The site on this target poses a mixed chemical problem. Exposed aromatic rings and small nonpolar side chains call for close, shape-matched packing, while acidic and basic side chains sit among them and lose water on binding unless a partner repays the cost. A binder must therefore cover greasy and charged patches at once. The target was the DUF732 domain-containing protein of Mycolicibacterium anyangense, possibly a single domain of it, and the binder was an antibody Fv. All structures and binding outcomes described here were computed; none was measured in an experiment.

Target sequence: MAVGLMLGFRAAPAEAVEAWECDIMMPAADRIETALNMVSPNGTPFYVAGQLRNALSPLYGLTAPTSVDLRIRSVLVAADIDNSDPYRPASPEQLATDLATARQDLAAVRADCAP

Starting binder, heavy and light variable domains: VH: QVQLVQSGAEVKKPGSSVKVSCKASGYTYKYYEIHWVRQAPGQGLEWIGYIVINLGFAEYNQKFKDKATITADESTNTAYMELSSLRSEDTAVYYCARWPGLNDYWGQGTLVTVSS VL: DIQMTQSPSTLSASVGDRVTITCSASSSVGNIHWYQQKPGKAPKLLIYTTSRLQSGVPARFSGSGSGTEFTLTISSLQPDDFATYYCHQFMGPTSTFGQGTKVEVK

A model of the two together, with the target as the first chain:
């Protein structure tokens, strides 16, 4: 009873990420993290946005909630870097928020796909 | 269950604009990602772009960047697509859709006819 | 943009036939999706992520492929299967559909 209640908090066990999704998610997460680590307080080169978009591209076909979370935040970070969203102008505060959320989403993907 | 209900058919003159709506309901995931696809009479499917309703974030097919503007109203869970500078070639059925993945849902389509 | 080319564009077949539709991408894609469309109706997802059957789709439909070459197979065509079929890629942000394959009665 107590163990079942503790597992019930996770909200995810009935929809566990399948191995084939993790085979796509984990390499993408690694490449996304590499790109996010290139974000700099002294200015982020615009090519980082392109690298980030290339890294997240394999996630578009996936439906696992953590994969969707990571994809959406990663594309928002890319748009913050190159100021490409006319309806959501970039700012240093927006970039910092999106970057922090993207790192949380990376951790969630890694947790869902951990052995 | 997810439902996507679109606004009714429109008849427009060349050079004018049109705004099509797509109201989403029945979906509980925190991101409502709505795609727009068009189909000219007798032709195939052509992707226009998408929006995440609750973020107002949109991305476009490069072909449609200067033709379409996709927006959202989170309070009504509705996506909008405005088409500008209409030409006869823009005559098509315009669909909104929620995909990809296990739960593929399409609106009923909105016929936009552009004629003099 | 990644172009998706379907073959054939039109296919005449009889009930009971094995039908194969191919889709070629101009560059490597991860996964594709297959849609069925009947006149006057919105497209319906059949196969997602190359080979996975959407809920409610009959087992006679199957998908396979990787890289640039993908196939949709109907093992024994039924009267309900006369329709137009589209392949679809979404290796974002740009998504593209094949031009369609119309399966019609012979």
């Amino acid at each position: 009873m107590a163990v079942g209640l503790m597992l019930g908090f996770r909200a995810a066990p009935a929809e566990a990420v399948e191995a084939w999704e993790c085979d796509i998610m984990m390499p993408a997460a690694d490449r996304i993290e590499t790109a996010l680590n290139m974000v700099s307080p002294n200015g982020t080169p615009f090519y980082v946005a392109g690298q980030l978009r290339n890294a997240l591209s394999p996630l578009y076909g996936l439906t696992a909630p953590t994969s969707v979370d990571l994809r959406i935040r990663s594309v928002l970070v890319a748009a913050d870097i190159d100021n490409s969203d006319p309806y959501r102008p970039a700012s240093p505060e927006q970039l910092a928020t999106d970057l922090a959320t993207a790192r949380q989403d990376l951790a969630a993907v890694r947790a869902d796909c951990a052995p | 269950q997810v439902q996507l209900v679109q606004s009714g058919a429109e008849v427009k003159k060349p050079g004018s604009s049109v705004k099509v709506s797509c109201k989403a309901s029945g979906y509980t995931y925190k991101y409502y990602e709505i795609h727009w696809v068009r189909q000219a009479p007798g032709q195939g499917l052509e992707w226009i772009g998408y929006i995440v309703i609750n973020l107002g974030f949109a991305e476009y097919n490069q072909k449609f960047k200067d033709k379409a503007t996709i927006t959202a109203d989170e309070s009504t869970n509705t996506a909008y697509m405005e088409l500008s500078s209409l030409r006869s070639e823009d005559t098509a059925v315009y669909y909104c859709a929620r995909w990809p993945g296990l739960n593929d849902y399409w609106g009923q389509g909105t016929l936009v006819t552009v004629s003099s | 943009d990644i172009q998706m080319t379907q073959s054939p564009s039109t296919l005449s077949a009889s009930v009971g036939d094995r039908v194969t539709i191919t889709c070629s991408a101009s560059s490597s894609v991860g996964n594709i999706h297959w849609y069925q469309q009947k006149p006057g109706k919105a497209p319906k997802l059949l196969i997602y992520t190359t080979s996975r059957l959407q809920s409610g789709v009959p087992a006679r439909f199957s998908g396979s492929g990787s890289g640039t070459e993908f196939t949709l197979t109907i093992s024994s065509l039924q009267p309900d299967d006369f329709a137009t079929y589209y392949c679809h890629q979404f290796m974002g942000p740009t998504s593209t559909f094949g031009q369609g394959t119309k399966v019609e009665v012979k």

Residues were numbered sequentially along each chain, not by an antibody scheme. In the starting model, the heavy chain lay over one target helix: Y29 met P65, V68 and D69, K30 paired with D69, Y31 contacted D69, I72 and R73, and E33 formed a salt bridge with R71. Heavy-chain F57 covered V75, L76 and D85. The light chain placed T49 and R52 on W20, F90 on Y60 in a target loop, and M91 on S57. This binder was the first template.

The first variant carried the heavy-chain swaps Y31L/E33D, both in CDR-H1. Y31 had rested on D69 and I72 and hydrogen-bonded to R73, and E33 had paired with R71. Outcome of Y31L/E33D: predicted to destabilize the complex strongly. The model gave no reliable placement for either new side chain, so no new contacts can be described. Leucine lacks the ring and hydroxyl of tyrosine, and aspartate is shorter than glutamate; either change could have contributed, and the pair does not separate them. The template was kept.

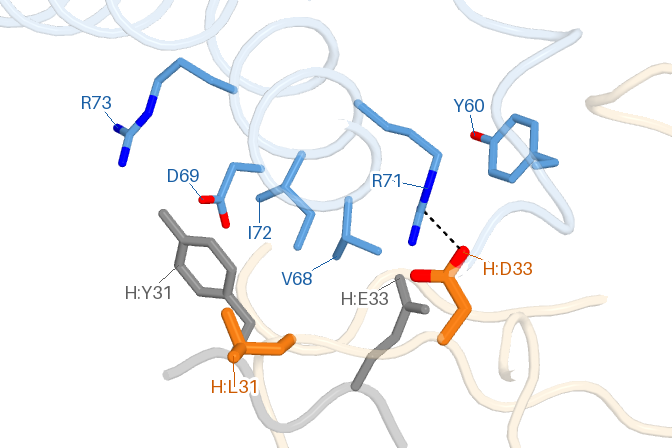
Heavy-chain Y31L/E33D, with the old side chains in gray, the new ones in orange and target residues including D69, R71 and R73 in blue. Only one of the repeated predictions is pictured each time, with dashes for its possible hydrogen bonds; the description keeps to bonds found in a majority of the models.

Next came heavy-chain L102R, in CDR-H3, where the leucine had only grazed T63 in a target loop. Affinity annotation (L102R): a predicted improvement over the template. The arginine formed a salt bridge with the target's E18. Opposite charges offer a plausible reason, although this comparison cannot tell a gain from the new pairing apart from relief at losing a poorly used leucine. L102R was carried forward.

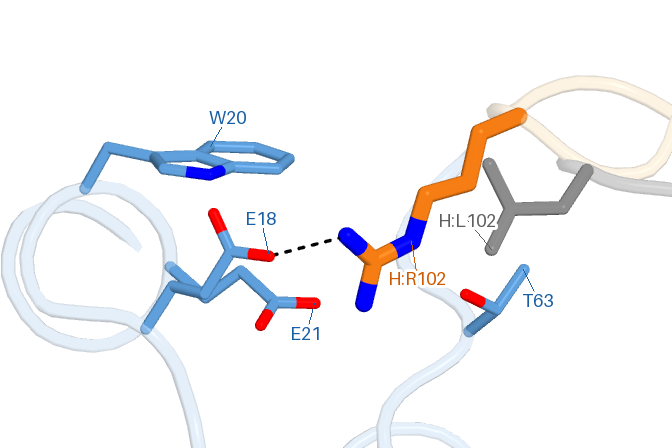
Heavy-chain L102R, shown with target residues E18, E21 and T63.

The light-chain swap F90V followed, in CDR-L3, where the phenylalanine ring lay against the target's Y60. Computationally, the binder carrying F90V bound less favorably than the template. Valine made only slight contact with Y60, and heavy-chain Y29 lost its hydrogen bonds to D69 and the P65 backbone, along with its packing against V68. The smaller, non-aromatic side chain probably covered Y60 less well. The template did not change.

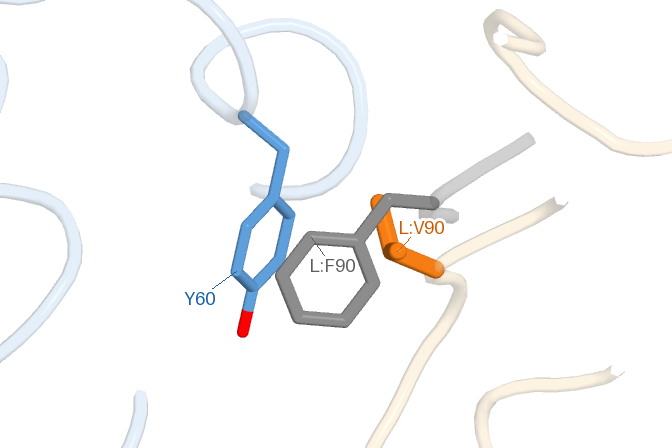
Light-chain F90V, shown with target residue Y60.

Two light-chain swaps were then made together, G30A/P93S. G30, in CDR-L1, had no lasting contact with the target, and P93, in CDR-L3, only brushed R53 and Y60. Introduce G30A/P93S and what you get is a large predicted improvement in binding. A30 now rested on P58, while S93 hydrogen-bonded to R53 and lay against it; heavy-chain P100 and light-chain H88 also reached Y60. Serine can hydrogen-bond where a proline side chain cannot, which may have helped, but the pair was not separated here. Both swaps entered the template.

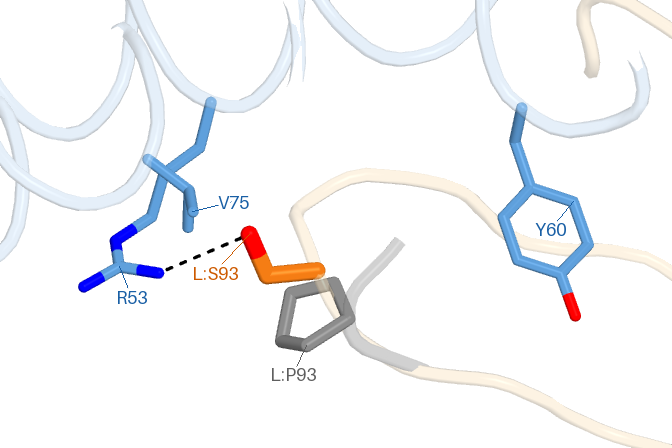
Light-chain P93S, shown with target residues R53 and Y60.

Light-chain R52W, in CDR-L2, replaced an arginine that lay against the target's W20. Introduced into the binder, R52W gave a predicted affinity that was badly compromised. The tryptophan still covered W20, and heavy-chain R102 even gained a salt bridge with E21, while the backbone of light-chain G92 lost its hydrogen bond to S57. The contacts do not account for so large a decline; the loss of a positive charge is one possible factor. R52 stayed.

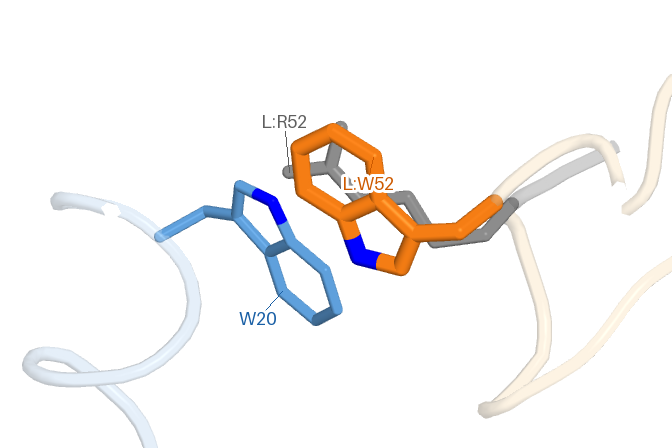
Light-chain R52W, shown with target residue W20.

Light-chain F90V was then examined again, on the template that now held A30 and S93. F90 still lay against Y60. Outcome of F90V: predicted to leave the complex about as stable as before. This time valine kept its packing against Y60. Heavy-chain R102 gained E21, N103 reached T63 and light-chain A30 reached S57, while heavy-chain P100 let go of G61. Retained nonpolar cover on Y60 may explain why the smaller side chain was tolerated. With no gain, F90 was retained.

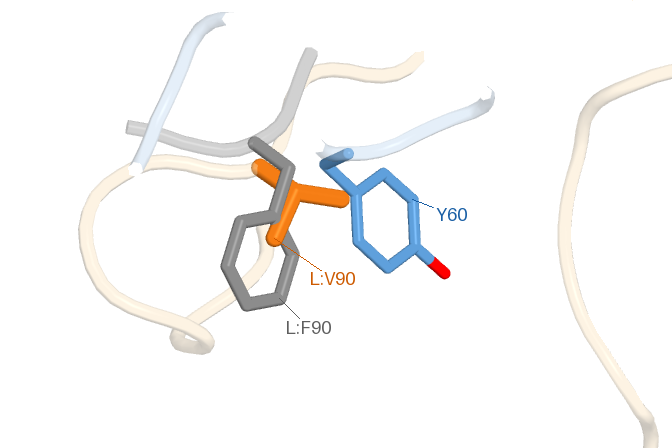
Light-chain F90V on the updated template, shown with target residue Y60.

Heavy-chain W99P changed a CDR-H3 tryptophan that also packed against Y60. Affinity annotation (W99P): a predicted improvement over the template. Proline kept the contact with Y60. Elsewhere, heavy-chain E59 gained a hydrogen bond to S84 and R102 a salt bridge with E21, while P100 lost G61. A compact nonpolar ring may have suited this crowded spot better than a bulky indole. W99P was carried forward.

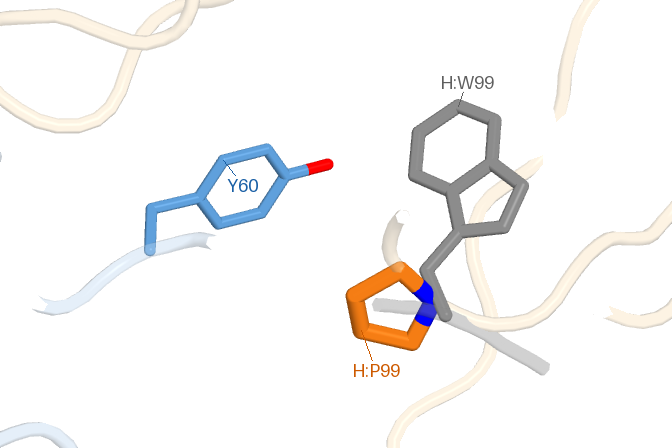
Heavy-chain W99P, shown with target residue Y60.

The light-chain pair F90W/M91L came next, both in CDR-L3. F90 had covered Y60 and M91 had lain against N54. Computationally, the binder carrying F90W/M91L bound less favorably than the template. W90 touched both Y60 and R71, and L91 moved to S57, but heavy-chain Y29 lost P65 and its hydrogen bond to D69, and E59 lost S84. The larger indole may have been hard to accommodate, though the pair leaves the cause unassigned. Neither swap was kept.

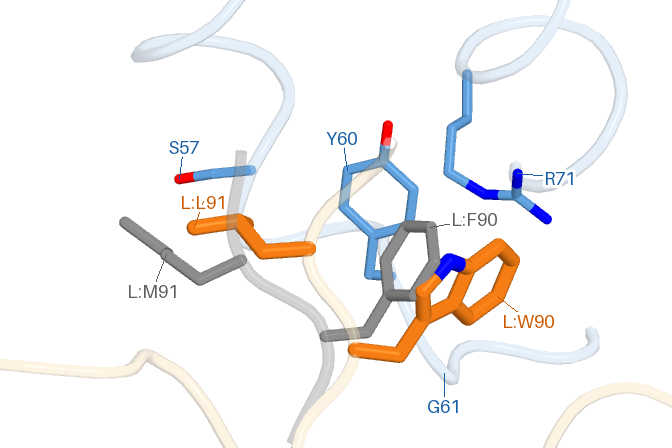
Light-chain F90W/M91L, with the old binder laid onto the new pose, shown with target residues S57, Y60 and R71.

Heavy-chain R102T removed the arginine that bridged E18 and E21. Introduce R102T and what you get is essentially no predicted shift in binding. Threonine rested on T63 instead. The new packing may have offset the lost charge pairing, which is often worth little at a solvent-exposed site. R102 remained in the template.

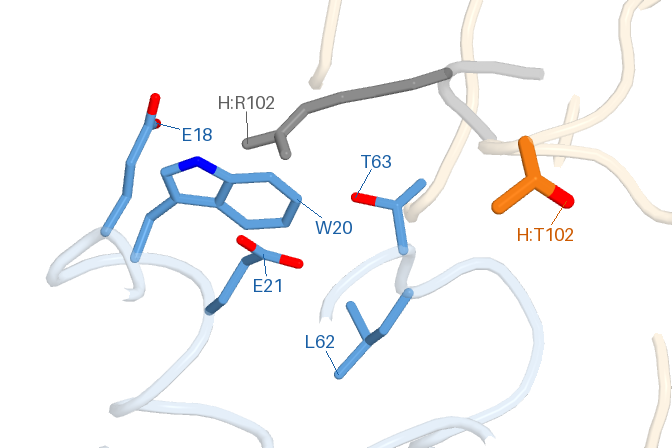
Heavy-chain R102T, shown with target residues E18, E21 and T63.

Heavy-chain Y31F took away only a hydroxyl from CDR-H1. Y31 had packed against V68, D69 and I72 and hydrogen-bonded to R73. Introduced into the binder, Y31F gave a predicted affinity that was about conserved. Phenylalanine still covered D69 and I72, without the hydrogen bond or V68. The aromatic ring probably mattered more than the hydroxyl. The template kept Y31.

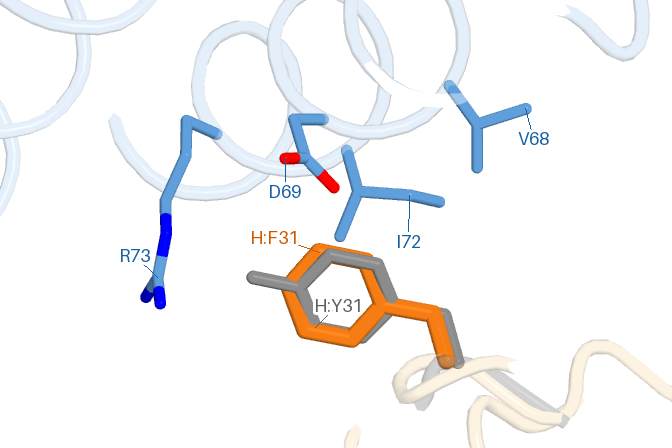
Heavy-chain Y31F, shown with target residues D69, I72 and R73.

Light-chain M91N exchanged a flexible nonpolar side chain, packed on N54, for a short polar one. Outcome of M91N: predicted to leave the complex about as stable as before. N91 made only loose contact with R53, N54 and S57. The backbone of G92 shifted its hydrogen bond from S57 to R53, S93 lost its bond to R53, and heavy-chain R102 lost E21. The polar surroundings may have suited asparagine well enough to offset the lost packing. M91 was retained.

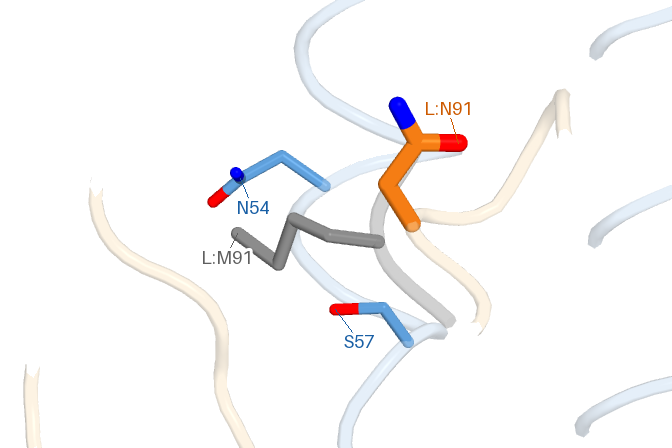
Light-chain M91N, shown with target residues N54 and S57.

Light-chain A30G reversed one earlier swap and so tested it alone; A30 had rested on P58. Affinity annotation (A30G): no clear predicted departure from the template. G30 only skimmed S57 and P58, while N31 bonded to the P58 backbone and H33 to the Y60 backbone. The backbone of G92 bonded to R53, and S93 lost its bond there. A single methyl group is a small contact, and the new hydrogen bonds may have covered its loss. A30 stayed.

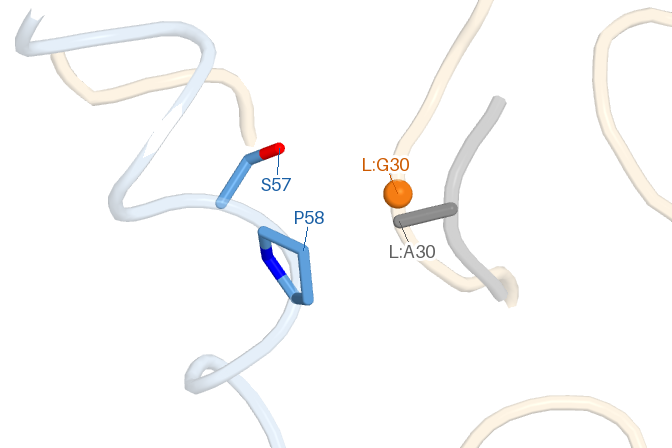
Light-chain A30G, shown with target residues S57 and P58.

Heavy-chain G56F and light-chain G92R were combined. G56, in CDR-H2, had hardly met Y87, and the backbone of G92 had hydrogen-bonded to S57. Computationally, the binder carrying G56F/G92R bound about as well as the template. F56 covered Y87, as did heavy-chain A58, and the backbone of I70 bonded to Y87. R92 packed on R53 and N54, bonded to N54 and kept its backbone bond to S57. Against this, heavy-chain E59 lost S84, M91 lost N54 and S93 lost its packing on R53. Gains and losses may have cancelled. Neither swap was adopted.

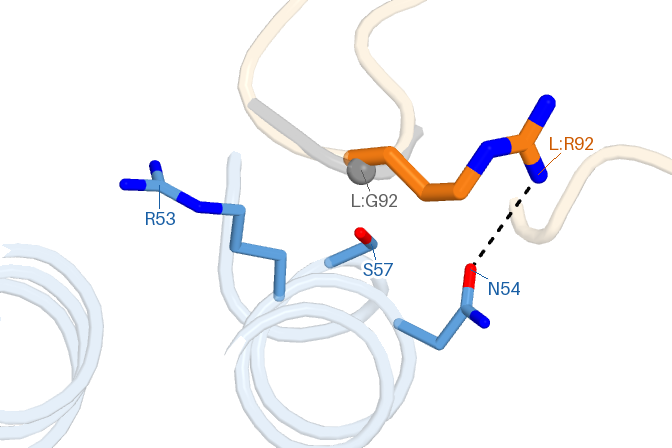
Heavy-chain G56F with light-chain G92R, viewed at the G92R site with target residues R53, N54 and S57.

Heavy-chain Y29K replaced a tyrosine that packed on P65 and V68 and hydrogen-bonded to D69 and the P65 backbone. Introduce Y29K and what you get is no clear predicted shift in binding. The lysine held no lasting contact, and E59 lost its bond to S84. The contacts do not explain this tolerance, although a flexible, charged lysine can remain in water at little cost. Y29 was kept.

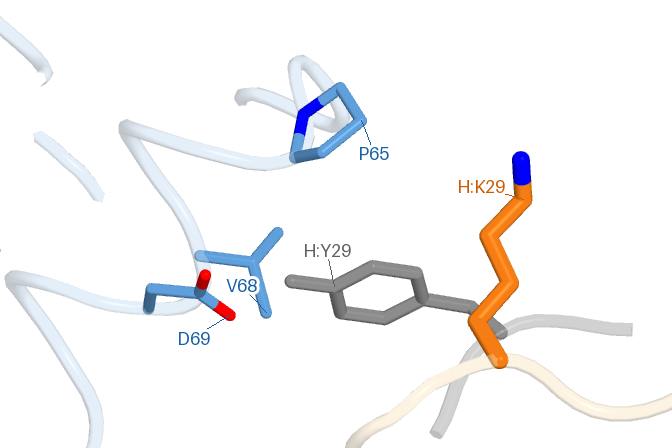
Heavy-chain Y29K, shown with target residues P65, V68 and D69.

Heavy-chain E33V removed the acid paired with the target's R71. Introduced into the binder, E33V gave a predicted affinity that was severely compromised. Valine only skimmed I72; Y29 lost P65 and its bond to D69, and E59 lost S84. Leaving R71 without its opposite charge is the likeliest reason. E33 remained.

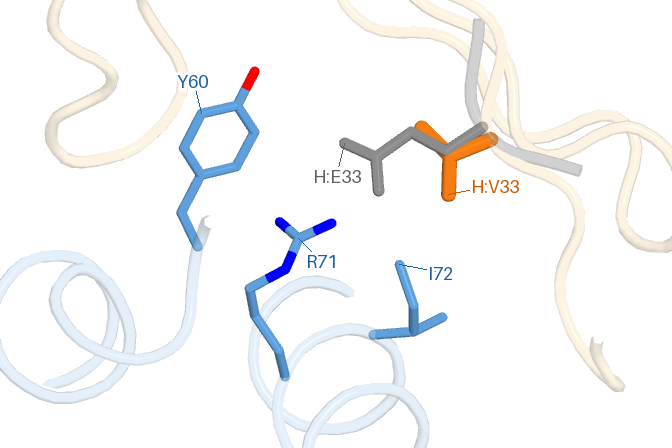
Heavy-chain E33V, shown with target residues R71 and I72.

Heavy-chain R102W again replaced the arginine that paired with E18 and E21. Outcome of R102W: predicted to leave the complex about as stable as before. The tryptophan lay against T63 and V68. Broad nonpolar contact may have compensated for the lost salt bridges. The template was unchanged.

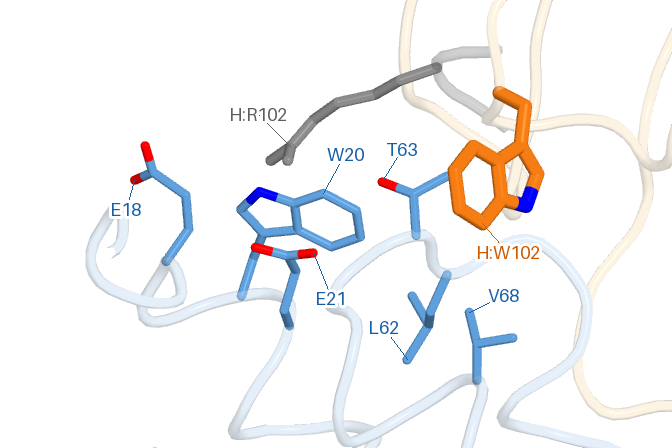
Heavy-chain R102W, shown with target residues E18, E21, T63 and V68.

The best design overall therefore carried heavy-chain W99P and L102R with light-chain G30A and P93S, and was predicted to bind far better than the starting binder.

Final binder, heavy and light variable domains: VH: QVQLVQSGAEVKKPGSSVKVSCKASGYTYKYYEIHWVRQAPGQGLEWIGYIVINLGFAEYNQKFKDKATITADESTNTAYMELSSLRSEDTAVYYCARPPGRNDYWGQGTLVTVSS VL: DIQMTQSPSTLSASVGDRVTITCSASSSVANIHWYQQKPGKAPKLLIYTTSRLQSGVPARFSGSGSGTEFTLTISSLQPDDFATYYCHQFMGSTSTFGQGTKVEVK

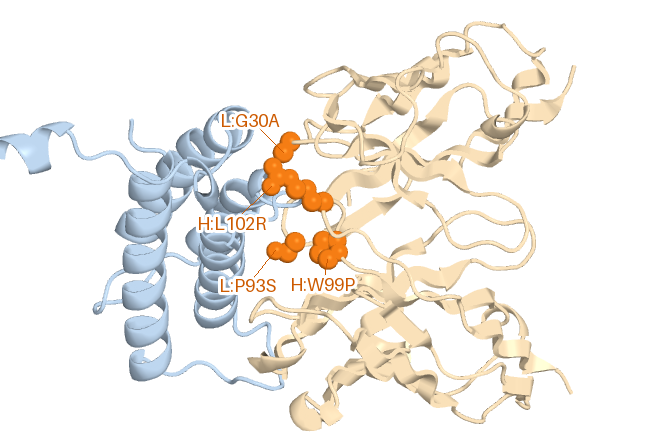
The whole final complex, with the target in pale blue, the binder in pale orange and the side chains that differ from the start as orange spheres.

Taken together, the predictions favored a binder that answers R71 with an acid and covers Y60 with well-fitted nonpolar groups. Heavy-chain E33 was the clearest requirement: valine there was strongly disfavored, and aspartate failed only alongside Y31L, so its own effect is unknown. At heavy-chain 31 an aromatic ring sufficed, with or without the hydroxyl. Light-chain R52 was best left alone, since tryptophan was costly even though it still covered W20.

Around Y60, proline was preferred to tryptophan at heavy-chain 99. At light-chain 90, phenylalanine was the safe choice; valine was worse in one template and neutral in a later one, and tryptophan was tried only with M91L, in a pair that declined. Serine at light-chain 93 may have carried much of the gain it shared with A30, because returning A30 to glycine cost little, but it was never tested alone.

Other positions were forgiving. Arginine improved on leucine at heavy-chain 102, yet threonine and tryptophan later matched it, so pairing with E18 and E21 looked useful rather than essential. Lysine was tolerated at heavy-chain 29, as was asparagine at light-chain 91. The main things to avoid were removing the acid opposite R71 and replacing R52 with a bulky aromatic; a contact gained or lost elsewhere was, by itself, a poor guide to the predicted outcome.